User: The target is a 2Fe-2S iron-sulfur cluster-binding protein from Bacillaceae.

Target sequence: MKKDASARKDSFPSAPIEKKKPQKRPMKSVRPDVKNQRIVLSQKGNKYYVQPEKGKVLLDAALKQSQDVDYKCRKGTCGKCAVTVESGKDWLMPPSEREQSRLKEQVNKGVRLACQAVTR

Starting nanobody, numbered sequentially: QVQLVESGGGLVQPGGSLRLSCAASGFTDSIFTMGWFRQDPGKEREFVAALNWDLGVTAYADSVKGRFTISRDNAKNTLYLQMNNPKPEDTAVYYCARTEGGGGFYRLNAYKYWGQGTQVTVSS

Backbone model:
């Protein structure tokens, strides 16, 4: 059925499930999705794909969706959760004061602290 | 000084059960992931299961979902792998591993500390 997905050939990966396909099909909560409503992050050469969950901290949404972003303090101070937003930045609230303080000019290059960034 | 020690490996029959333990000592951090990997001779280590200690989030390889359960005992700093209904293809050396910091479930190179391994053999 959805195999046909048809018309479009955009290759949005569905990271959590090997296949957009069945993966395994019973529940939804995470499923890829309908539109291209996702945030693509990179960290240390790895890419992560997160569906925005309005009002949630980016790190928490990522971990819930099996995207195993590295972190440590969860307070915005150690910088270990820094990620580059490769696409989907419009799904994130503007950088917080803590993020701007810790990241400085890197914020202008799309770097965020996953433990501080909030999805719209 | 830091150490991970696996135990509980051995011979088990298909359909039986076995529980692996991994005792951690010497660590002072409170945010980390611990996991189980396994390895056949001549192959790369394969992810089995992981548990994020601060959030309690677990992840499993598809091949073991529904049969293996990862759990922990905080008071003993010990990670467990309950292996129910093992199959011959589960035969391997099982390694306990631990990250520095959170994250790193599936990624072999995120794990900085490794135990010596314990052999699990599922008879055919």
């Amino acid at each position: 059925m959805k195999k046909d997905a048809s018309a479009r050939k955009d290759s949005f990966p569905s990271a959590p499930i090997e296949k957009k396909k069945p993966q395994k099909r019973p529940m939804k909560s995470v499923r890829p999705d309908v539109k291209n409503q996702r945030i693509v992050l990179s960290q240390k050469g790895n890419k992560y794909y997160v569906q925005p969950e309005k009002g949630k901290v980016l790190l928490d949404a990522a971990l819930k969706q099996s995207q195993d972003v590295d972190y440590k303090c969860r307070k915005g101070t150690c910088g270990k959760c820094a990620v580059t937003v490769e696409s989907g930045k419009d799904w994130l609230m503007p950088p917080s004061e803590r993020e701007q303080s810790r990241l400085k000019e890197q914020v202008n290059k799309g770097v965020r602290l996953a433990c501080q960034a909030v999805t719209r | 000084q830091v150490q991970l020690v696996e135990s509980g490996g051995g011979l088990v029959q298909p359909g039986g059960s076995l529980r692996l333990s991994c005792a951690a000592s010497g660590f002072t951090d409170s945010i980390f992931t611990m996991g189980w990997f396994r390895q056949d001779p001549g192959k790369e280590r394969e992810f089995v299961a992981a548990l994020n200690w601060d959030l309690g989030v677990t992840a499993y390889a598809d091949s073991v979902k529904g049969r293996f359960t990862i759990s922990r005992d905080n008071a003993k700093n010990t990670l467990y792998l309950q292996m129910n209904n093992p199959k011959p293809e589960d035969t391997a050396v099982y390694y306990c591993a631990r990250t520095e910091g959170g994250g790193g479930f599936y990624r072999l190179n995120a794990y900085k500390y490794w135990g010596q391994g314990t052999q699990v053999t599922v008879s055919s």

Model: Every structure here is predicted, and each binding verdict is computed from those structures rather than measured.

User: Would you keep the binder swap L55Y or drop it?

Model: Keep it; predicted binding improves, making this the template for the next step. In CDR2, L55 rests only against the target's R74. With a shift in pose, Y55 also reaches target D60, L63 and Y71 and hydrogen-bonds to D60. A broad ring with a polar tip seems to suit this mix of greasy and charged residues.

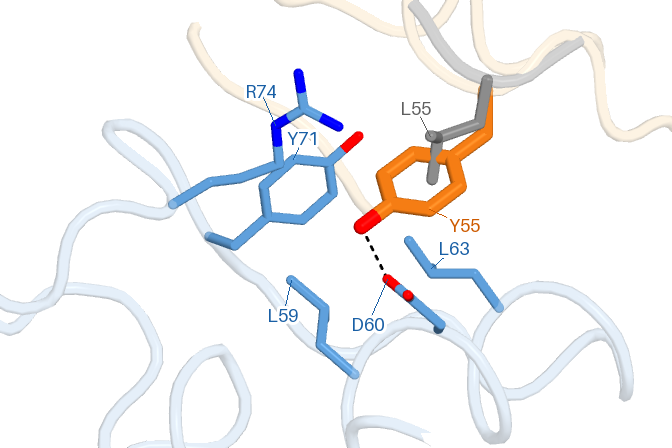
L55Y by target D60, L63, Y71 and R74, with the old side chain gray, the new orange and the target blue. Dashes in these pictures mark polar contacts in a single prediction; only those that persist from model to model count as bonds in the text.

User: Were the binder to carry W53R, Y55G and Y106I, how would it fare?

Model: Likely far worse than the template, with no reliable docking predicted. W53 in CDR2 has no lasting contact, but glycine removes the whole Y55 ring, and isoleucine replaces a CDR3 tyrosine lying against target S66. Losing two contacting aromatics is a plausible cause, though the swaps can't be separated.

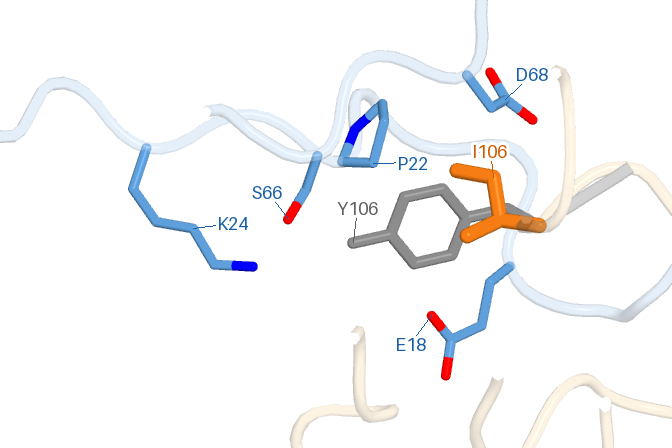
Y106I overlaid on the template's pose near target S66 and D68.

User: Do D54V and G101M cost us anything in binding?

Model: Yes, a great deal of predicted binding is lost. D54 in CDR2 hydrogen-bonds to target Y71 and forms a salt bridge with R74, whereas valine only grazes R74. In CDR3, position 101 goes from brushing target Y71 to lying against D70, K72 and K80 as the pose shifts. In this setting, the added packing apparently can't repay the lost polar bonds.

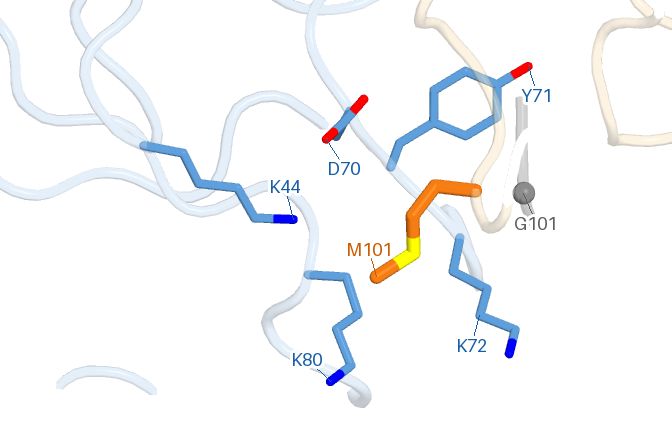
G101M beside target D70, K72 and K80.

User: Would you keep or drop D54R with R107F?

Model: Drop them; predicted binding suffers. D54 loses its bonds to target Y71 and R74, and R54 finds no stable partner. In CDR3, R107 gives up salt bridges to target D68 and D70. The binder docks differently, with F107 against target P94, P95, Q100 and V107. Removing two complementary charges probably undermines the original placement.

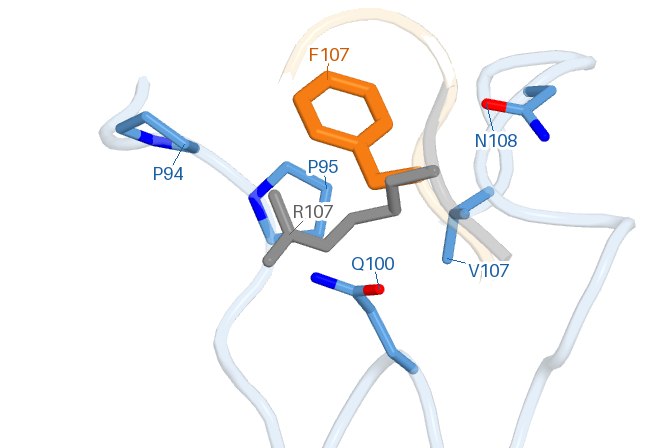
R107F beside target P94, P95, Q100 and V107.

User: How would a binder carrying N52G, G103D and L108M fare?

Model: Likely far worse than the template, and its placement is uncertain. Glycine removes the hydrogen bond from N52 in CDR2 to target Y71. In CDR3, G103 skims target residues D68 to Y71, so aspartate there could crowd the surface and repel its acids. L108 has no regular contact to lose.

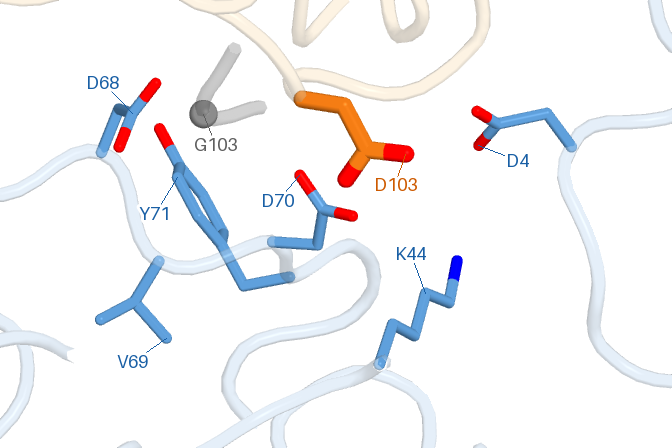
G103D overlaid on the template's pose near target D68, V69, D70 and Y71.

User: Is there a cost to A59T with G102F?

Model: Yes, predicted binding falls sharply and no convincing complex forms. A59 in CDR2 makes no sustained contact, but G102 in CDR3 bonds backbone to backbone with target Y71. Such a close approach may leave no room for a ring, although this pair doesn't isolate that effect.

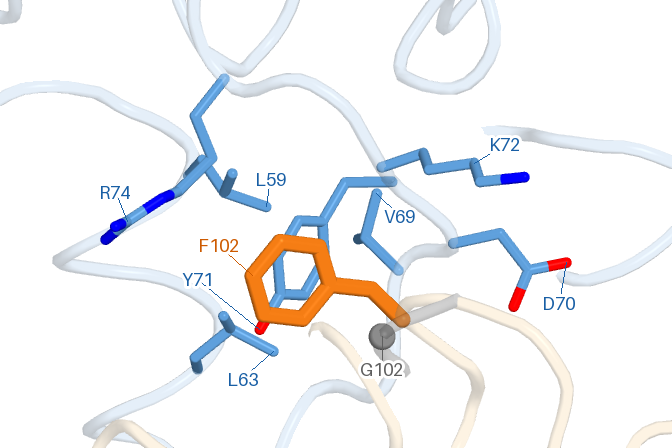
G102F overlaid on the template's pose near target V69, D70 and Y71.

User: Would you keep or drop N52D with N109G?

Model: Keep them; predicted binding improves greatly, and this becomes the template. D52 preserves the hydrogen bond to target Y71 and now packs against it too. Position 109 in CDR3 has no consistent contact before or after. The pose shifts, and binder Y106 gains a hydrogen bond to the backbone of target S66. Aspartate may be a better acceptor for the tyrosine, or glycine may relax the loop; neither gets sole credit.

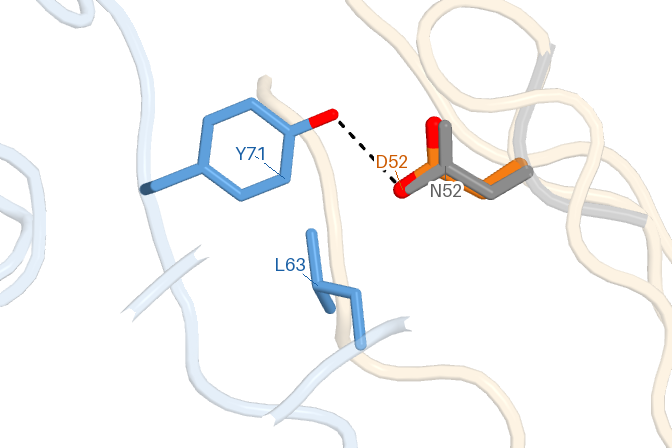
N52D beside target L63 and Y71.

User: Were the binder to carry D54E, F105Y and Y106D, how would it do?

Model: Likely far worse than the template. E54 keeps the salt bridge to target R74 but loses the bond to Y71. In CDR3, Y105 lacks the phenylalanine's packing on target L63 and its backbone bond to D68. D106 gives up bonds to target S66 and D68 and sets a negative charge beside D68. That repulsion may help explain the shifted pose, in which binder G104 also loses its backbone bond and Y55 and V57 lose some packing.

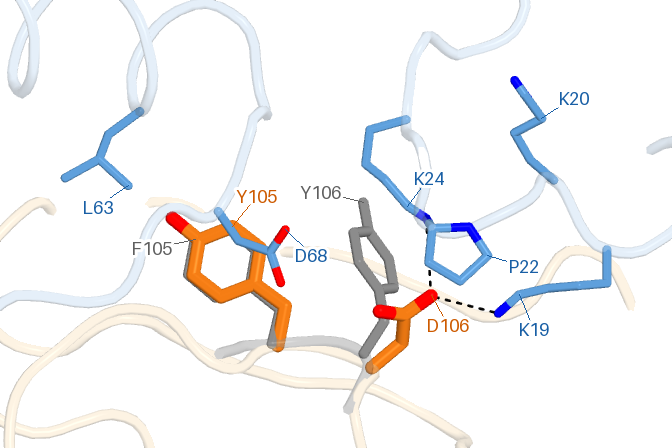
Y106D and F105Y near target L63 and D68.

User: Do Y55M and G103M cost us any binding?

Model: Yes, the predicted loss is large, with no dependable pose. In the template, Y55 lies against target L59, D60, L63, Y71 and R74, hydrogen-bonding to D60 and R74. Methionine offers neither ring nor hydroxyl, and at 103 it adds bulk where glycine already brushes the target. Either could be responsible.

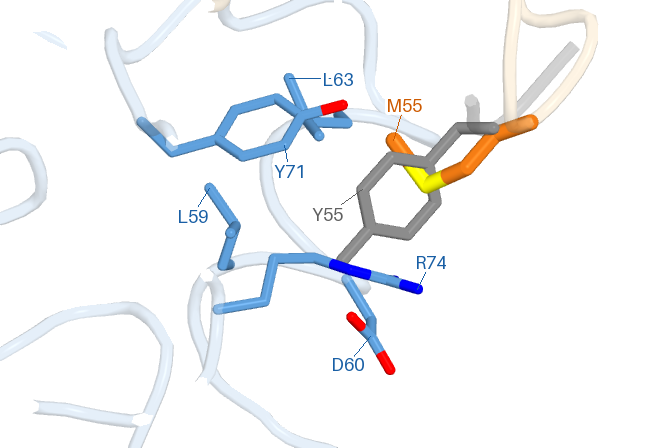
Y55M overlaid on the template's pose near target L59, D60, L63, Y71 and R74.

User: Keep or drop G104P with F105L?

Model: Drop them; predicted binding suffers badly and the docking becomes unreliable. G104 and F105 both bond to target D68 through their backbones. Proline has no amide hydrogen to donate and restricts the loop's shape, while leucine removes the ring lying against target L63 and D68. Both could loosen the hold of CDR3.

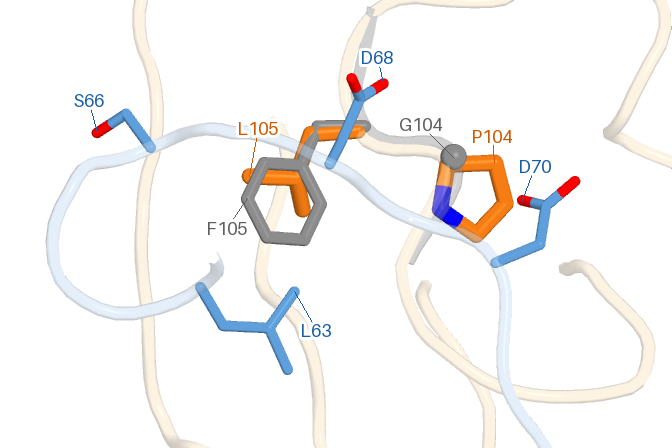
F105L and G104P overlaid on the template's pose near target L63 and D68.

User: How would the binder fare with T58E?

Model: Likely on par with the template, which stays as it is. Neither threonine nor glutamate at this CDR2 position has a lasting target contact, which probably explains the tolerance. The pose shifts, and binder Y106 loses its bond to the backbone of target S66 at no evident cost.

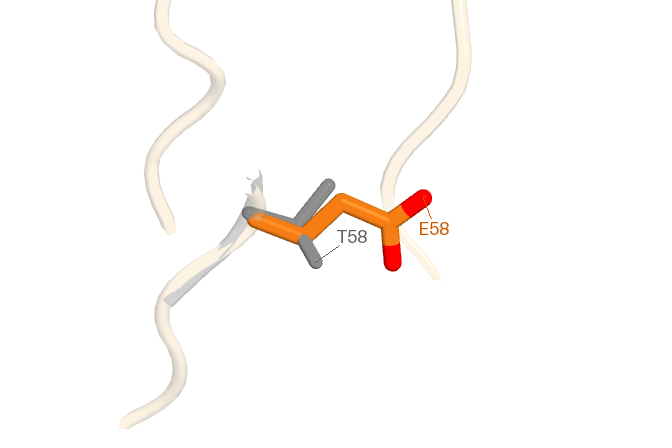
T58E, with no target residue close enough to draw.

User: Do D54V, G56L and G101M together cost us anything?

Model: No, they gain predicted binding and give the new template. V54 trades the aspartate's bonds to target Y71 and R74 for packing against R74. M101 lies against target D70 and K80, where glycine only grazed Y71 and K72. Position 56 in CDR2 has no stable contact either way. As the pose shifts, binder Y106 loses its bond to target S66, but target K72 gains a salt bridge from binder D29 and backbone bonds from I31 and E100.

D54V and G101M did badly as a pair earlier, so context matters. The difference could come from L56, from the inherited D52 and G109, or from both.

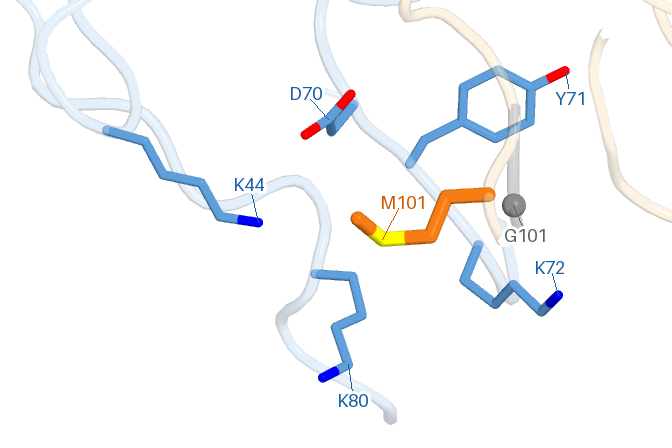
G101M beside target D70, K72 and K80.

User: Would you keep or drop Y106F with R107K?

Model: Drop them; predicted binding suffers. F106 keeps the tyrosine's contacts with target S66 and D68. K107 still hydrogen-bonds to target Y48 and the D68 backbone, but in the shifted pose it forms a salt bridge only with D70. Arginine's broader charged group seems better at spanning D68 and D70, though the missing hydroxyl at 106 may also matter.

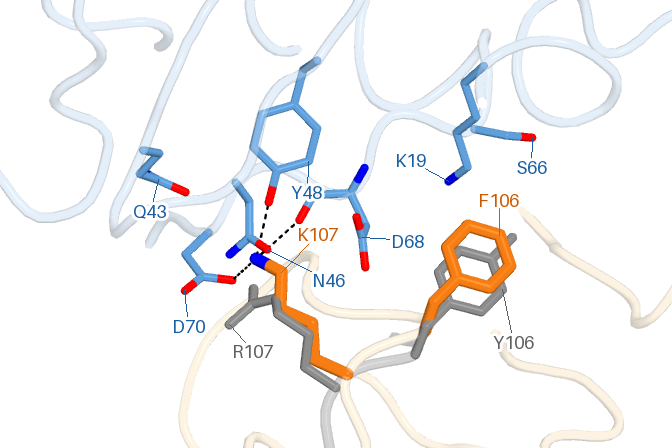
R107K and Y106F near target Y48, S66, D68 and D70.

User: Were the binder to carry I31S, M101H and G102K, how would it fare?

Model: Likely far worse than the template, with no trustworthy pose. Serine shrinks I31 in CDR1, which lies against target Y71 and K72. Histidine replaces the flexible methionine along target D70 and K80, and lysine adds a long side chain where G102 meets the backbone of target Y71. Any of these could contribute.

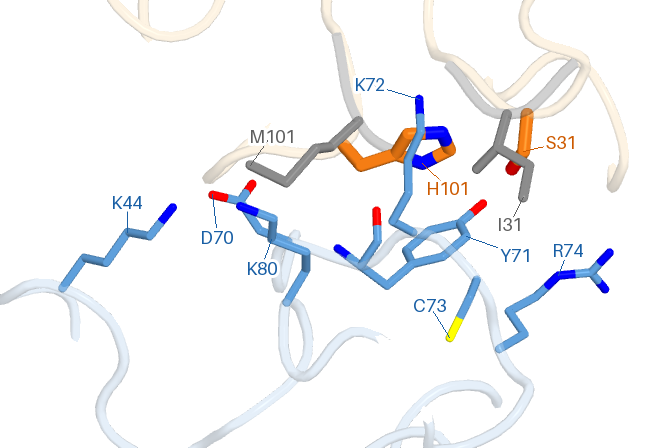
M101H and I31S overlaid on the template's pose near target D70, Y71, K72 and K80.

User: Does G102Y alone cost us anything?

Model: Yes, predicted binding drops steeply and the binder has no clear placement. This single swap shows that position 102 matters in its own right. Its backbone bond to target Y71 probably depends on glycine's small size or flexibility, which fits the earlier results with phenylalanine and lysine.

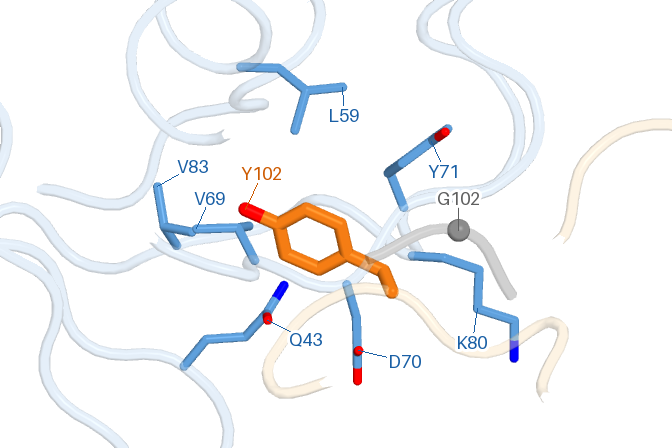
G102Y overlaid on the template's pose near target V69, D70 and Y71.

User: Would you keep or drop I31H, V54N and G104A?

Model: Drop them; predicted binding suffers heavily. H31 keeps the isoleucine's contacts and adds packing on target R74 and a bond to the K72 backbone. A104 preserves the backbone bond to target D68, but N54 only brushes Y71 and R74, losing the valine's packing. In the shifted pose, binder Y55 gains a bond to target R74, F105 and Y106 leave target S66, and R107 loses target Y48 and nears the like-charged K44. Those CDR3 losses may outweigh the gains.

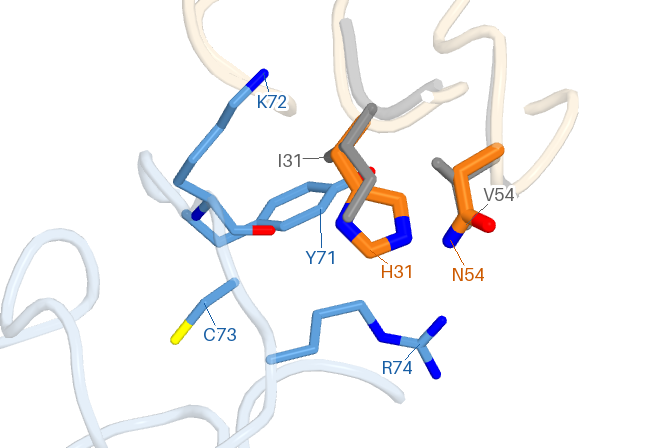
I31H and V54N near target Y71, K72 and R74.

User: How would a binder with V57Y, G102A and G103F do?

Model: Likely far worse than the template, with no credible docking. Tyrosine enlarges V57 in CDR2, which already touches target L63. The other swaps put side chains on two glycines running close along target D68 to Y71. Crowding is a reasonable guess, but no single swap can be blamed.

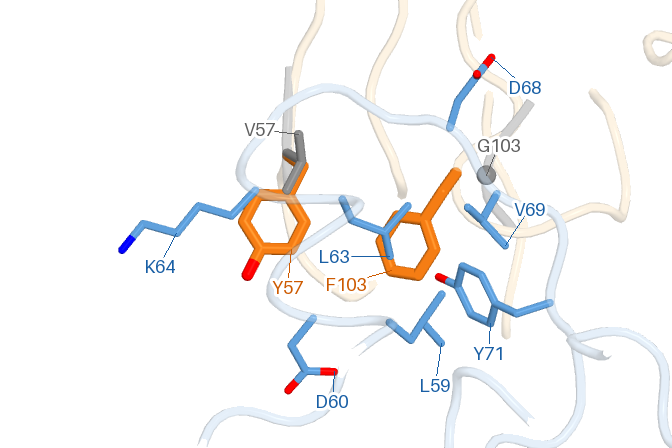
G103F and V57Y overlaid on the template's pose near target L63, D68, V69 and Y71.

User: Which design comes out best, and what does this target want?

Model: The best carries N52D, D54V, L55Y, G56L, G101M and N109G. It has a confidently modelled interface and is predicted to bind far better than the start.

Final sequence: QVQLVESGGGLVQPGGSLRLSCAASGFTDSIFTMGWFRQDPGKEREFVAALDWVYLVTAYADSVKGRFTISRDNAKNTLYLQMNNPKPEDTAVYYCARTEMGGGFYRLGAYKYWGQGTQVTVSS

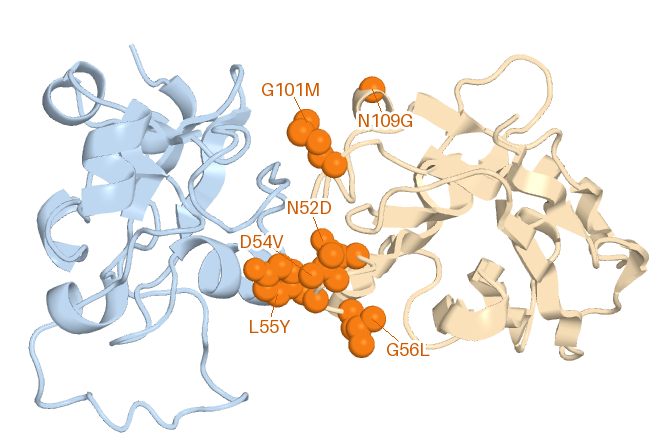
The final complex, target pale blue and binder pale orange, with side chains that differ from the start as orange spheres.

The predictions favor a CDR3 lying close along target D68 to Y71. That means glycines at binder 102 to 104, aromatics at 105 and 106 against target S66 and D68, and arginine at 107 bridging target D68 and D70.

In CDR2, they favor tyrosine at 55 across target D60, L63, Y71 and R74, with a hydrogen-bonding residue at 52 facing Y71, aspartate in the best design. Binder D29 and I31 hold target K72. V54 and M101 add packing but help only in the company of other swaps.

The modelled results argue against replacing the CDR3 glycines, stripping the ring from 55, or putting acids near target D68 and D70. Most of these lessons rest on combined swaps; the firmest, from single swaps, are to prefer tyrosine over leucine at 55 and to keep bulk out of 102.